Antibody variants against a Pseudomonas response regulator

The starting design is an antibody Fv that sits on a largely helical face of its target, a two-component system response regulator from Pseudomonas.

Starting design: VH: QVQLVQSGAEVKKPGSSVKVSCKASGYLSDKEGISWVRQAPGQGLEWMGRITLRDDTTNYAQKFQGRVTITADKSTSTAYMELSSLRSEDTAVYYCARLSYDEESKKIVAYWGQGTTVTVSS VL: QSVLTQPPSASGTPGQRVTISCSGSSSNIGRQNVNWYQQLPGTAPKLLIYDDDLRARGVPDRFSGSKSGTSASLAISGLQSEDEADYYCAADDDSLNAYVFGGGIKLTVL

Target: MNKVTRISIVDDDTSCRMALSSLVRSLGYEPCLFSCAEAFLASTELDSTDCLISDVHMPGIDGLELQRRLINRGRSIPVIFITAYPKELVRKRALAAGAVCFLAKPYNAQTLIDCIQRIVPMD

Predicted complex (target, then binder):
């Protein structure tokens, strides 16, 4: 059986998390939802996530620290950041660390779809 | 609270097999895995293997590869560990464990079964 | 025998800070997250720390984890008599393709 693309979503805002889930599902992918980075880091989804969509500013471990921890574990999970606080220095750090995209909230849906499709090519 | 309840103690002869069950009181999330850990008398913890619940992928310690089988039945919220070709050094307490995210506290917690004593003697 | 090495015992007095060590290699602690477990006599283990330094539910902030290179540490400040237990570090090991516990360290509170 062909594997369904798995996209993990980490965002502490329930409305944002659910909106992202609906968009990801509408593309035919399987969303997996986390309200914090700590839950994602402790889950078995680390081994099966094809793409991570993460907020940057979160209580506890923020999105950049999450990215750094994944790199330290030798994980090459592609990351898309979405943030209400799109400071240019933060954007530069995220992209320099290998983030695929860095988007401001509210994000353009087509822009996010384009970012996802750069990670998960269509047939 | 989520509990893991294991099957009762077993006395086994060398060369036989044992199958220990681990029943969760709640739903087993596809985001989780179930691990099996044993502890011989007076000894430390020894990891045996784990099953990932989303796809039933298993990972076994090399020491047990070929003798251990870990499975899960999501319809009954029960995991199993079967160890074959038992020897006296397999005498131990066997634990199941799972990591869960607790939404109320927003923290990770580990749940452990009460342990199952398996004694292997002739 | 474990690839994660812990001293066999440690001690402290109530109110003190103690540090419990765990030495590994680049195939485990150097590349993988470290968890810490507490085991009180006659009971199942309890998770204290996951992902190097994150506290599990119900674990007071006087327990802290850290990692440097291929070594990890668990610090317990304000030591209490109920902290007397066995403590295990644990991590995945890439060479063994398995999860590994350290040998454990018995902490005695004097």

Binder residues carry H: or L: for the heavy or light chain, numbered sequentially along each; target residues have no prefix. H:Lys31 lies along the target strand from Cys32 to Phe34, while H:Tyr101, H:Ile108 and L:Tyr50 rest against the helix bearing Ala39 and Ala42. H:Arg54 pairs with Glu45, and the acidic side chains of CDR-L2 meet Arg69 and Arg73. All structures and effects on binding here are computed, judged from a model's view of the interface rather than measured.

In CDR-L1, L:Asn33 leans on target Arg73. What happens when the first step, L:Asn33Gly, removes its side chain?

Result: Computed binding goes up, and this variant becomes the running best. Glycine only grazes Arg73. The asparagine may have crowded that arginine, though the contacts alone do not explain the gain.

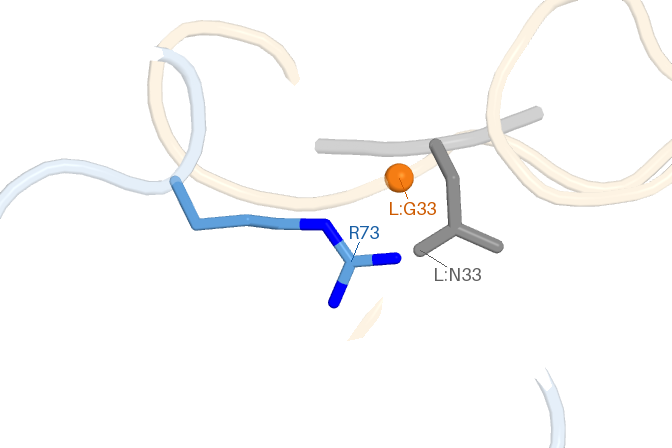
L:Asn33Gly beside Arg73, with the old side chain in gray, the new residue in orange and the target in blue. In every panel, a dashed line is a polar contact in that particular model; only those that persist from model to model count as bonds in the text.

H:Arg54 in CDR-H2 pairs with Glu45, hydrogen-bonds to Ser48 and lies against the like-charged Arg6. L:Asp51 in CDR-L2 forms salt bridges with Arg69 and Arg73. How does the uncharged pair H:Arg54Gln/L:Asp51Leu fare?

Result: Computed binding goes down sharply, and the running best stands. The model cannot place the antibody reliably. Lost charge pairing is a likely cause, but either change could be responsible.

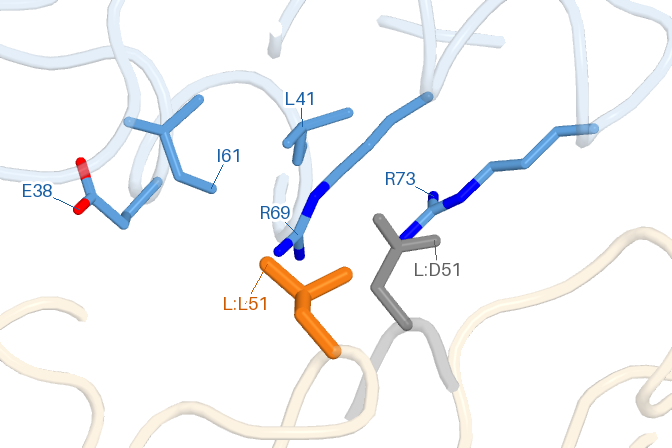
L:Asp51Leu among target Glu38, Leu41, Ile61, Arg69 and Arg73.

Nearby, L:Asp53 also makes a salt bridge with Arg69. What does L:Asp53Gln do by itself?

Result: There is a large fall in computed binding, so the aspartate stays. No dependable arrangement of the complex emerges. Glutamine is polar but longer and neutral, which suggests that Arg69 needs a negative partner here.

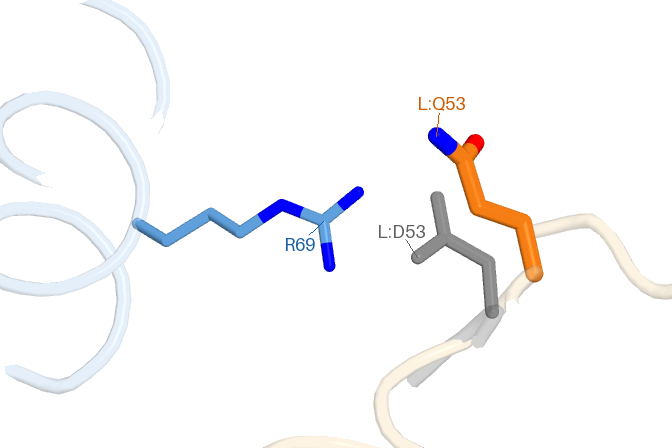
L:Asp53Gln next to target Arg69.

H:Thr52 in CDR-H2 just brushes Thr44, as H:Leu99 in CDR-H3 does Ala42. Where does H:Thr52Lys/H:Leu99Val take the design?

Result: The pair sends computed binding up, and both changes are carried forward. Lysine settles against Thr44, while valine remains at the fringe of Ala42. The lysine's reach plausibly helps, although this step cannot divide the credit.

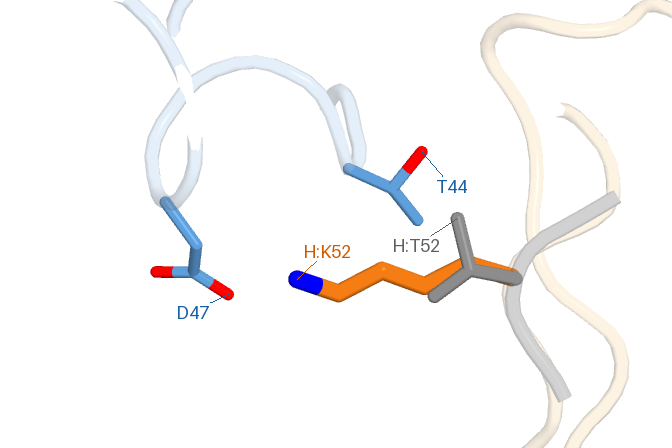
H:Thr52Lys with target Thr44 and Asp47.

Back in CDR-L2, L:Asp51 bridges Arg69 and Arg73, and L:Leu54 nestles against Ile61 and Arg69. What follows from shrinking one and enlarging the other with L:Asp51Gly/L:Leu54Phe?

Result: Computed binding drops steeply, the antibody's placement becomes uncertain, and neither change is kept. Both variants lacking L:Asp51 have fared badly, consistent with a need for its charge, but each carries another change that could do the harm.

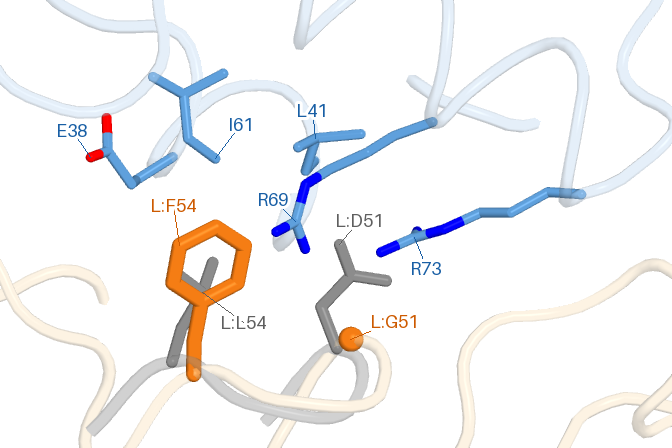
L:Asp51Gly/L:Leu54Phe with target Glu38, Leu41, Ile61, Arg69 and Arg73.

L:Gly30 in CDR-L1 has no lasting contact with the target. What is the effect of a long, positive side chain, L:Gly30Arg?

Result: Computed binding is about level, and the running best keeps its glycine. The arginine only skims Asn72, probably too lightly to matter.

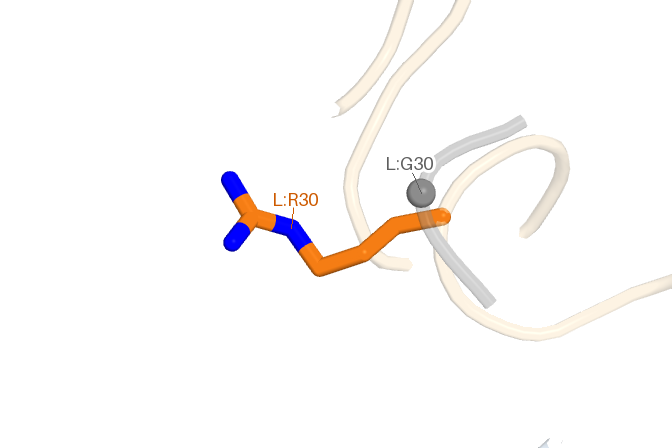
L:Gly30Arg, with no target residue near enough to be drawn.

In the running best, H:Arg54 sits against Arg6 and pairs with Glu30 and Glu45, while H:Glu103 in CDR-H3 lightly meets Ser35. How does the interface respond to H:Arg54Ser/H:Glu103Arg?

Result: Computed binding goes far down, and the pair is set aside. With no trustworthy structure, the cause is open: serine cannot replace the arginine's salt bridges, but reversing the charge of H:Glu103 may also be costly.

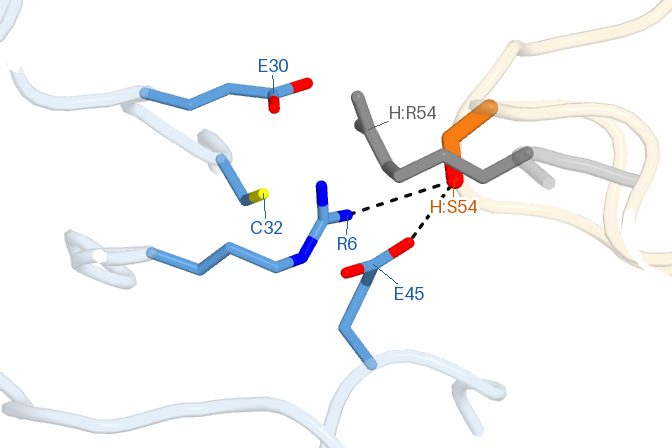
H:Arg54Ser with target Arg6, Glu30, Cys32 and Glu45.

H:Lys52 rests on Thr44, and H:Tyr101 in CDR-H3 covers Cys36 and Ala39. What if both become smaller, through H:Lys52Gly/H:Tyr101Leu?

Result: Computed binding goes down, leaving the running best in place. Leucine still covers Cys36 and Ala39, but glycine lets go of Thr44, and the backbone-to-backbone hydrogen bond between H:Lys31 and Thr44 disappears. That points toward a looser hold on Thr44, without clearing the leucine.

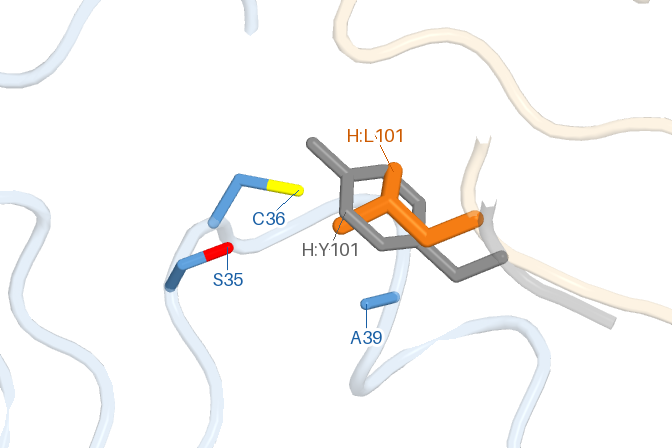
H:Tyr101Leu with target Ser35, Cys36 and Ala39.

And what does H:Lys52Ser do alone, putting a small hydroxyl side chain in place of the lysine that lies on Thr44?

Result: The loss in computed binding is large, and lysine is retained. Serine makes no stable contact, and H:Arg54 no longer presses against Glu45. Length seems to matter here, since the threonine, glycine and serine variants all rank below their lysine counterparts.

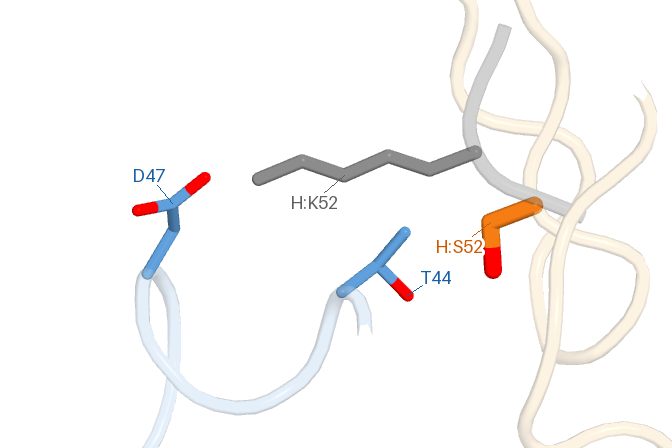
H:Lys52Ser with target Thr44 and Asp47.

H:Ala110, near the end of CDR-H3, does not consistently touch the target. What comes of removing its methyl group with H:Ala110Gly?

Result: Computed binding rises, and the change joins the running best. Glycine stays clear of the target too, but H:Tyr101 now reaches Glu38, and L:Tyr50 lies against Leu41 and hydrogen-bonds to its backbone. The effect is presumably indirect, with glycine letting the loop and its neighbors settle differently.

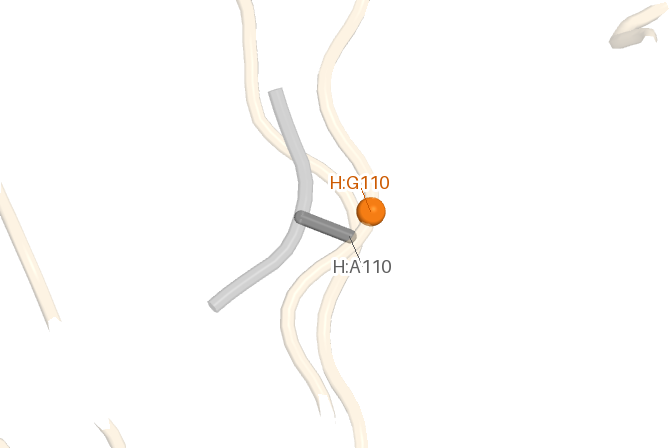
H:Ala110Gly, with no target residue within drawing distance.

H:Glu32 in CDR-H1 makes glancing contact with Thr44. How does a hydrophobic replacement, H:Glu32Leu, compare?

Result: It takes computed binding down a long way and is dropped. Leucine meets Ser43, and salt bridges form from H:Arg54 to Glu30 and from H:Asp55 to Arg6. However, H:Lys52 approaches the positive Arg6, and hydrogen bonds are lost from H:Lys31 to Thr44, H:Arg54 to Ser48 and L:Tyr50 to Leu41. The interface appears to shift into a poorer fit despite the added contacts.

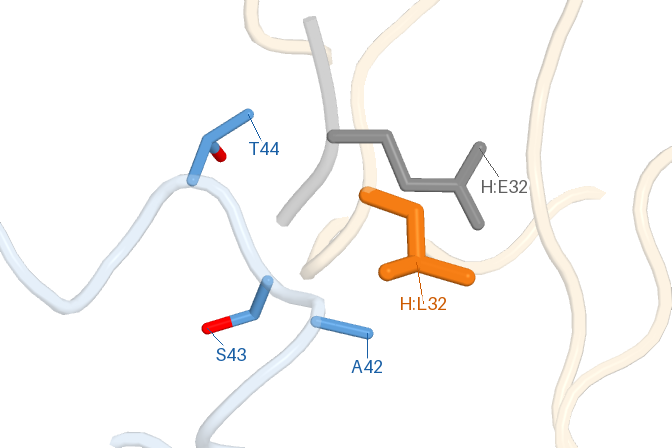
H:Glu32Leu with target Ala42, Ser43 and Thr44.

H:Val99 sits at the edge of Ala42, and L:Arg31 in CDR-L1 shares a backbone-to-backbone hydrogen bond with Arg73. What do the conservative changes H:Val99Leu/L:Arg31Lys bring?

Result: Computed binding declines, so valine and arginine remain. Leucine is just as marginal at Ala42, while lysine loses the backbone bond and merely brushes Asn72 and Arg73. Also gone are the H:Tyr101 contact with Glu38 and the hydrogen bonds from H:Glu103 to Ser35 and L:Tyr50 to Leu41. Either change might have nudged the loops out of position.

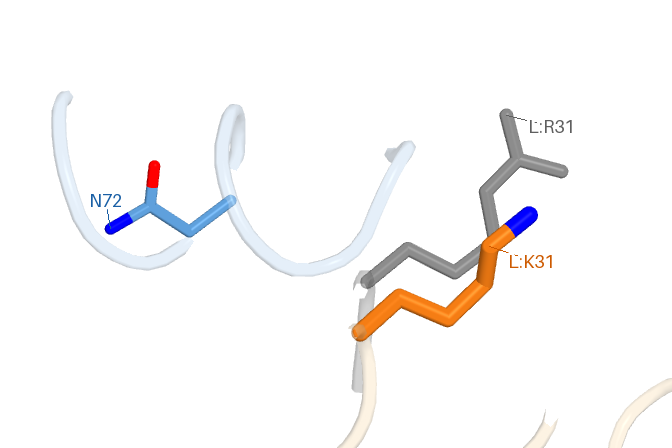
L:Arg31Lys near target Asn72.

The framework residue L:Tyr50 lies over Leu41 and Ala42 and bonds to the Leu41 backbone. What happens with the larger ring of L:Tyr50Trp?

Result: Computed binding hardly moves, and tyrosine stays in the running best. Tryptophan keeps the hydrogen bond and the Ala42 contact but gives up packing against Leu41, while L:Arg31 gains contact and a backbone bond with Gly74. These differences may roughly cancel.

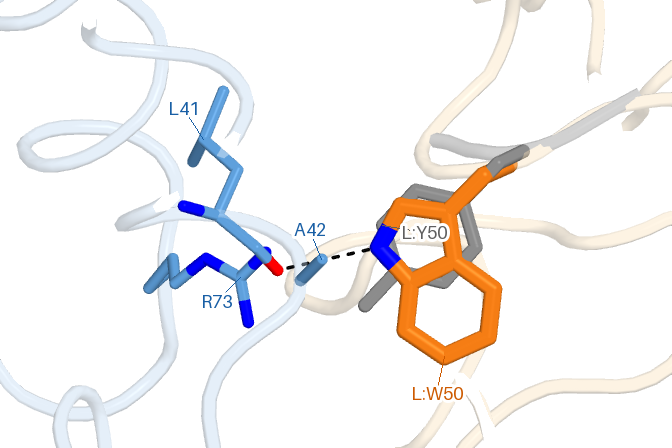
L:Tyr50Trp with target Leu41, Ala42 and Arg73.

H:Lys31 in CDR-H1 lies across Cys32 and Phe34, bonds to the Leu33 backbone and holds Thr44 through its own backbone. H:Asp55 in CDR-H2 has no regular target partner. How does H:Lys31Asn/H:Asp55Asn turn out?

Result: Computed binding is essentially unchanged, and the pair is not adopted. H:Asn31 preserves those contacts except Cys32, and H:Asn55 grazes Arg6. Elsewhere, gains such as H:Arg54 pairing with Glu30 seem to offset losses such as the hydrogen bonds to Ser48 and Leu41.

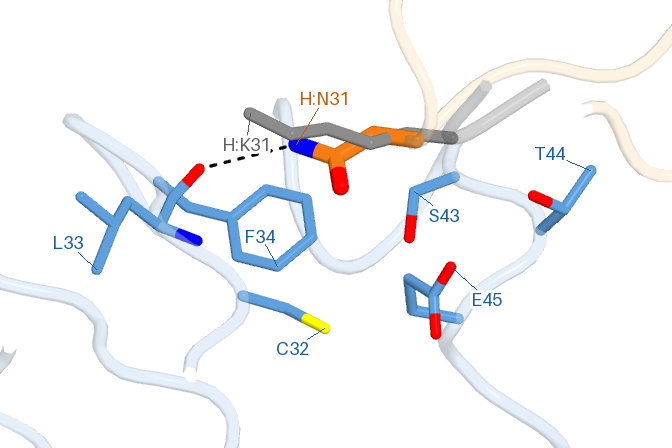
H:Lys31Asn with target Cys32, Leu33, Phe34 and Thr44.

The best design overall carries H:Thr52Lys/H:Leu99Val/H:Ala110Gly/L:Asn33Gly. Its computed binding is far above that of the start, and its interface is predicted with confidence.

Final design: VH: QVQLVQSGAEVKKPGSSVKVSCKASGYLSDKEGISWVRQAPGQGLEWMGRIKLRDDTTNYAQKFQGRVTITADKSTSTAYMELSSLRSEDTAVYYCARVSYDEESKKIVGYWGQGTTVTVSS VL: QSVLTQPPSASGTPGQRVTISCSGSSSNIGRQGVNWYQQLPGTAPKLLIYDDDLRARGVPDRFSGSKSGTSASLAISGLQSEDEADYYCAADDDSLNAYVFGGGIKLTVL

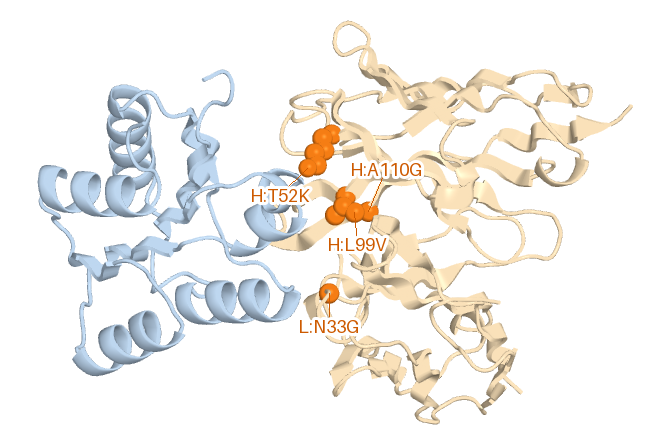
The whole final complex, with the target in pale blue, the binder in pale orange and the side chains that differ from the start as orange spheres.

What, then, does this target want from a binder? The predictions favor matched charges on both sides of a packed center. On the light chain, that means acids at L:Asp51 and L:Asp53 facing the Arg69 and Arg73 patch, with the cleanest evidence for L:Asp53. On the heavy chain, it means long, positive side chains: in the final model H:Lys52 lies on Thr44 and joins H:Arg50 in pairing with Asp47, while H:Arg54, never changed alone, pairs with Glu45.

Between them, H:Tyr101, H:Ile108 and L:Tyr50 cover the helix from Glu38 to Ala42, and tryptophan serves about as well as L:Tyr50. At H:Lys31, lysine or asparagine can supply the hydrogen bond to the target strand. Glycine is favored at H:Gly110 and L:Gly33, despite little or no direct contact.

The predictions argue against neutralizing the salt bridges of CDR-L2 or H:Arg54, shortening H:Lys52, or putting leucine in place of H:Glu32. They also suggest that an added contact is worth little if it displaces the hydrogen bonds already holding the interface.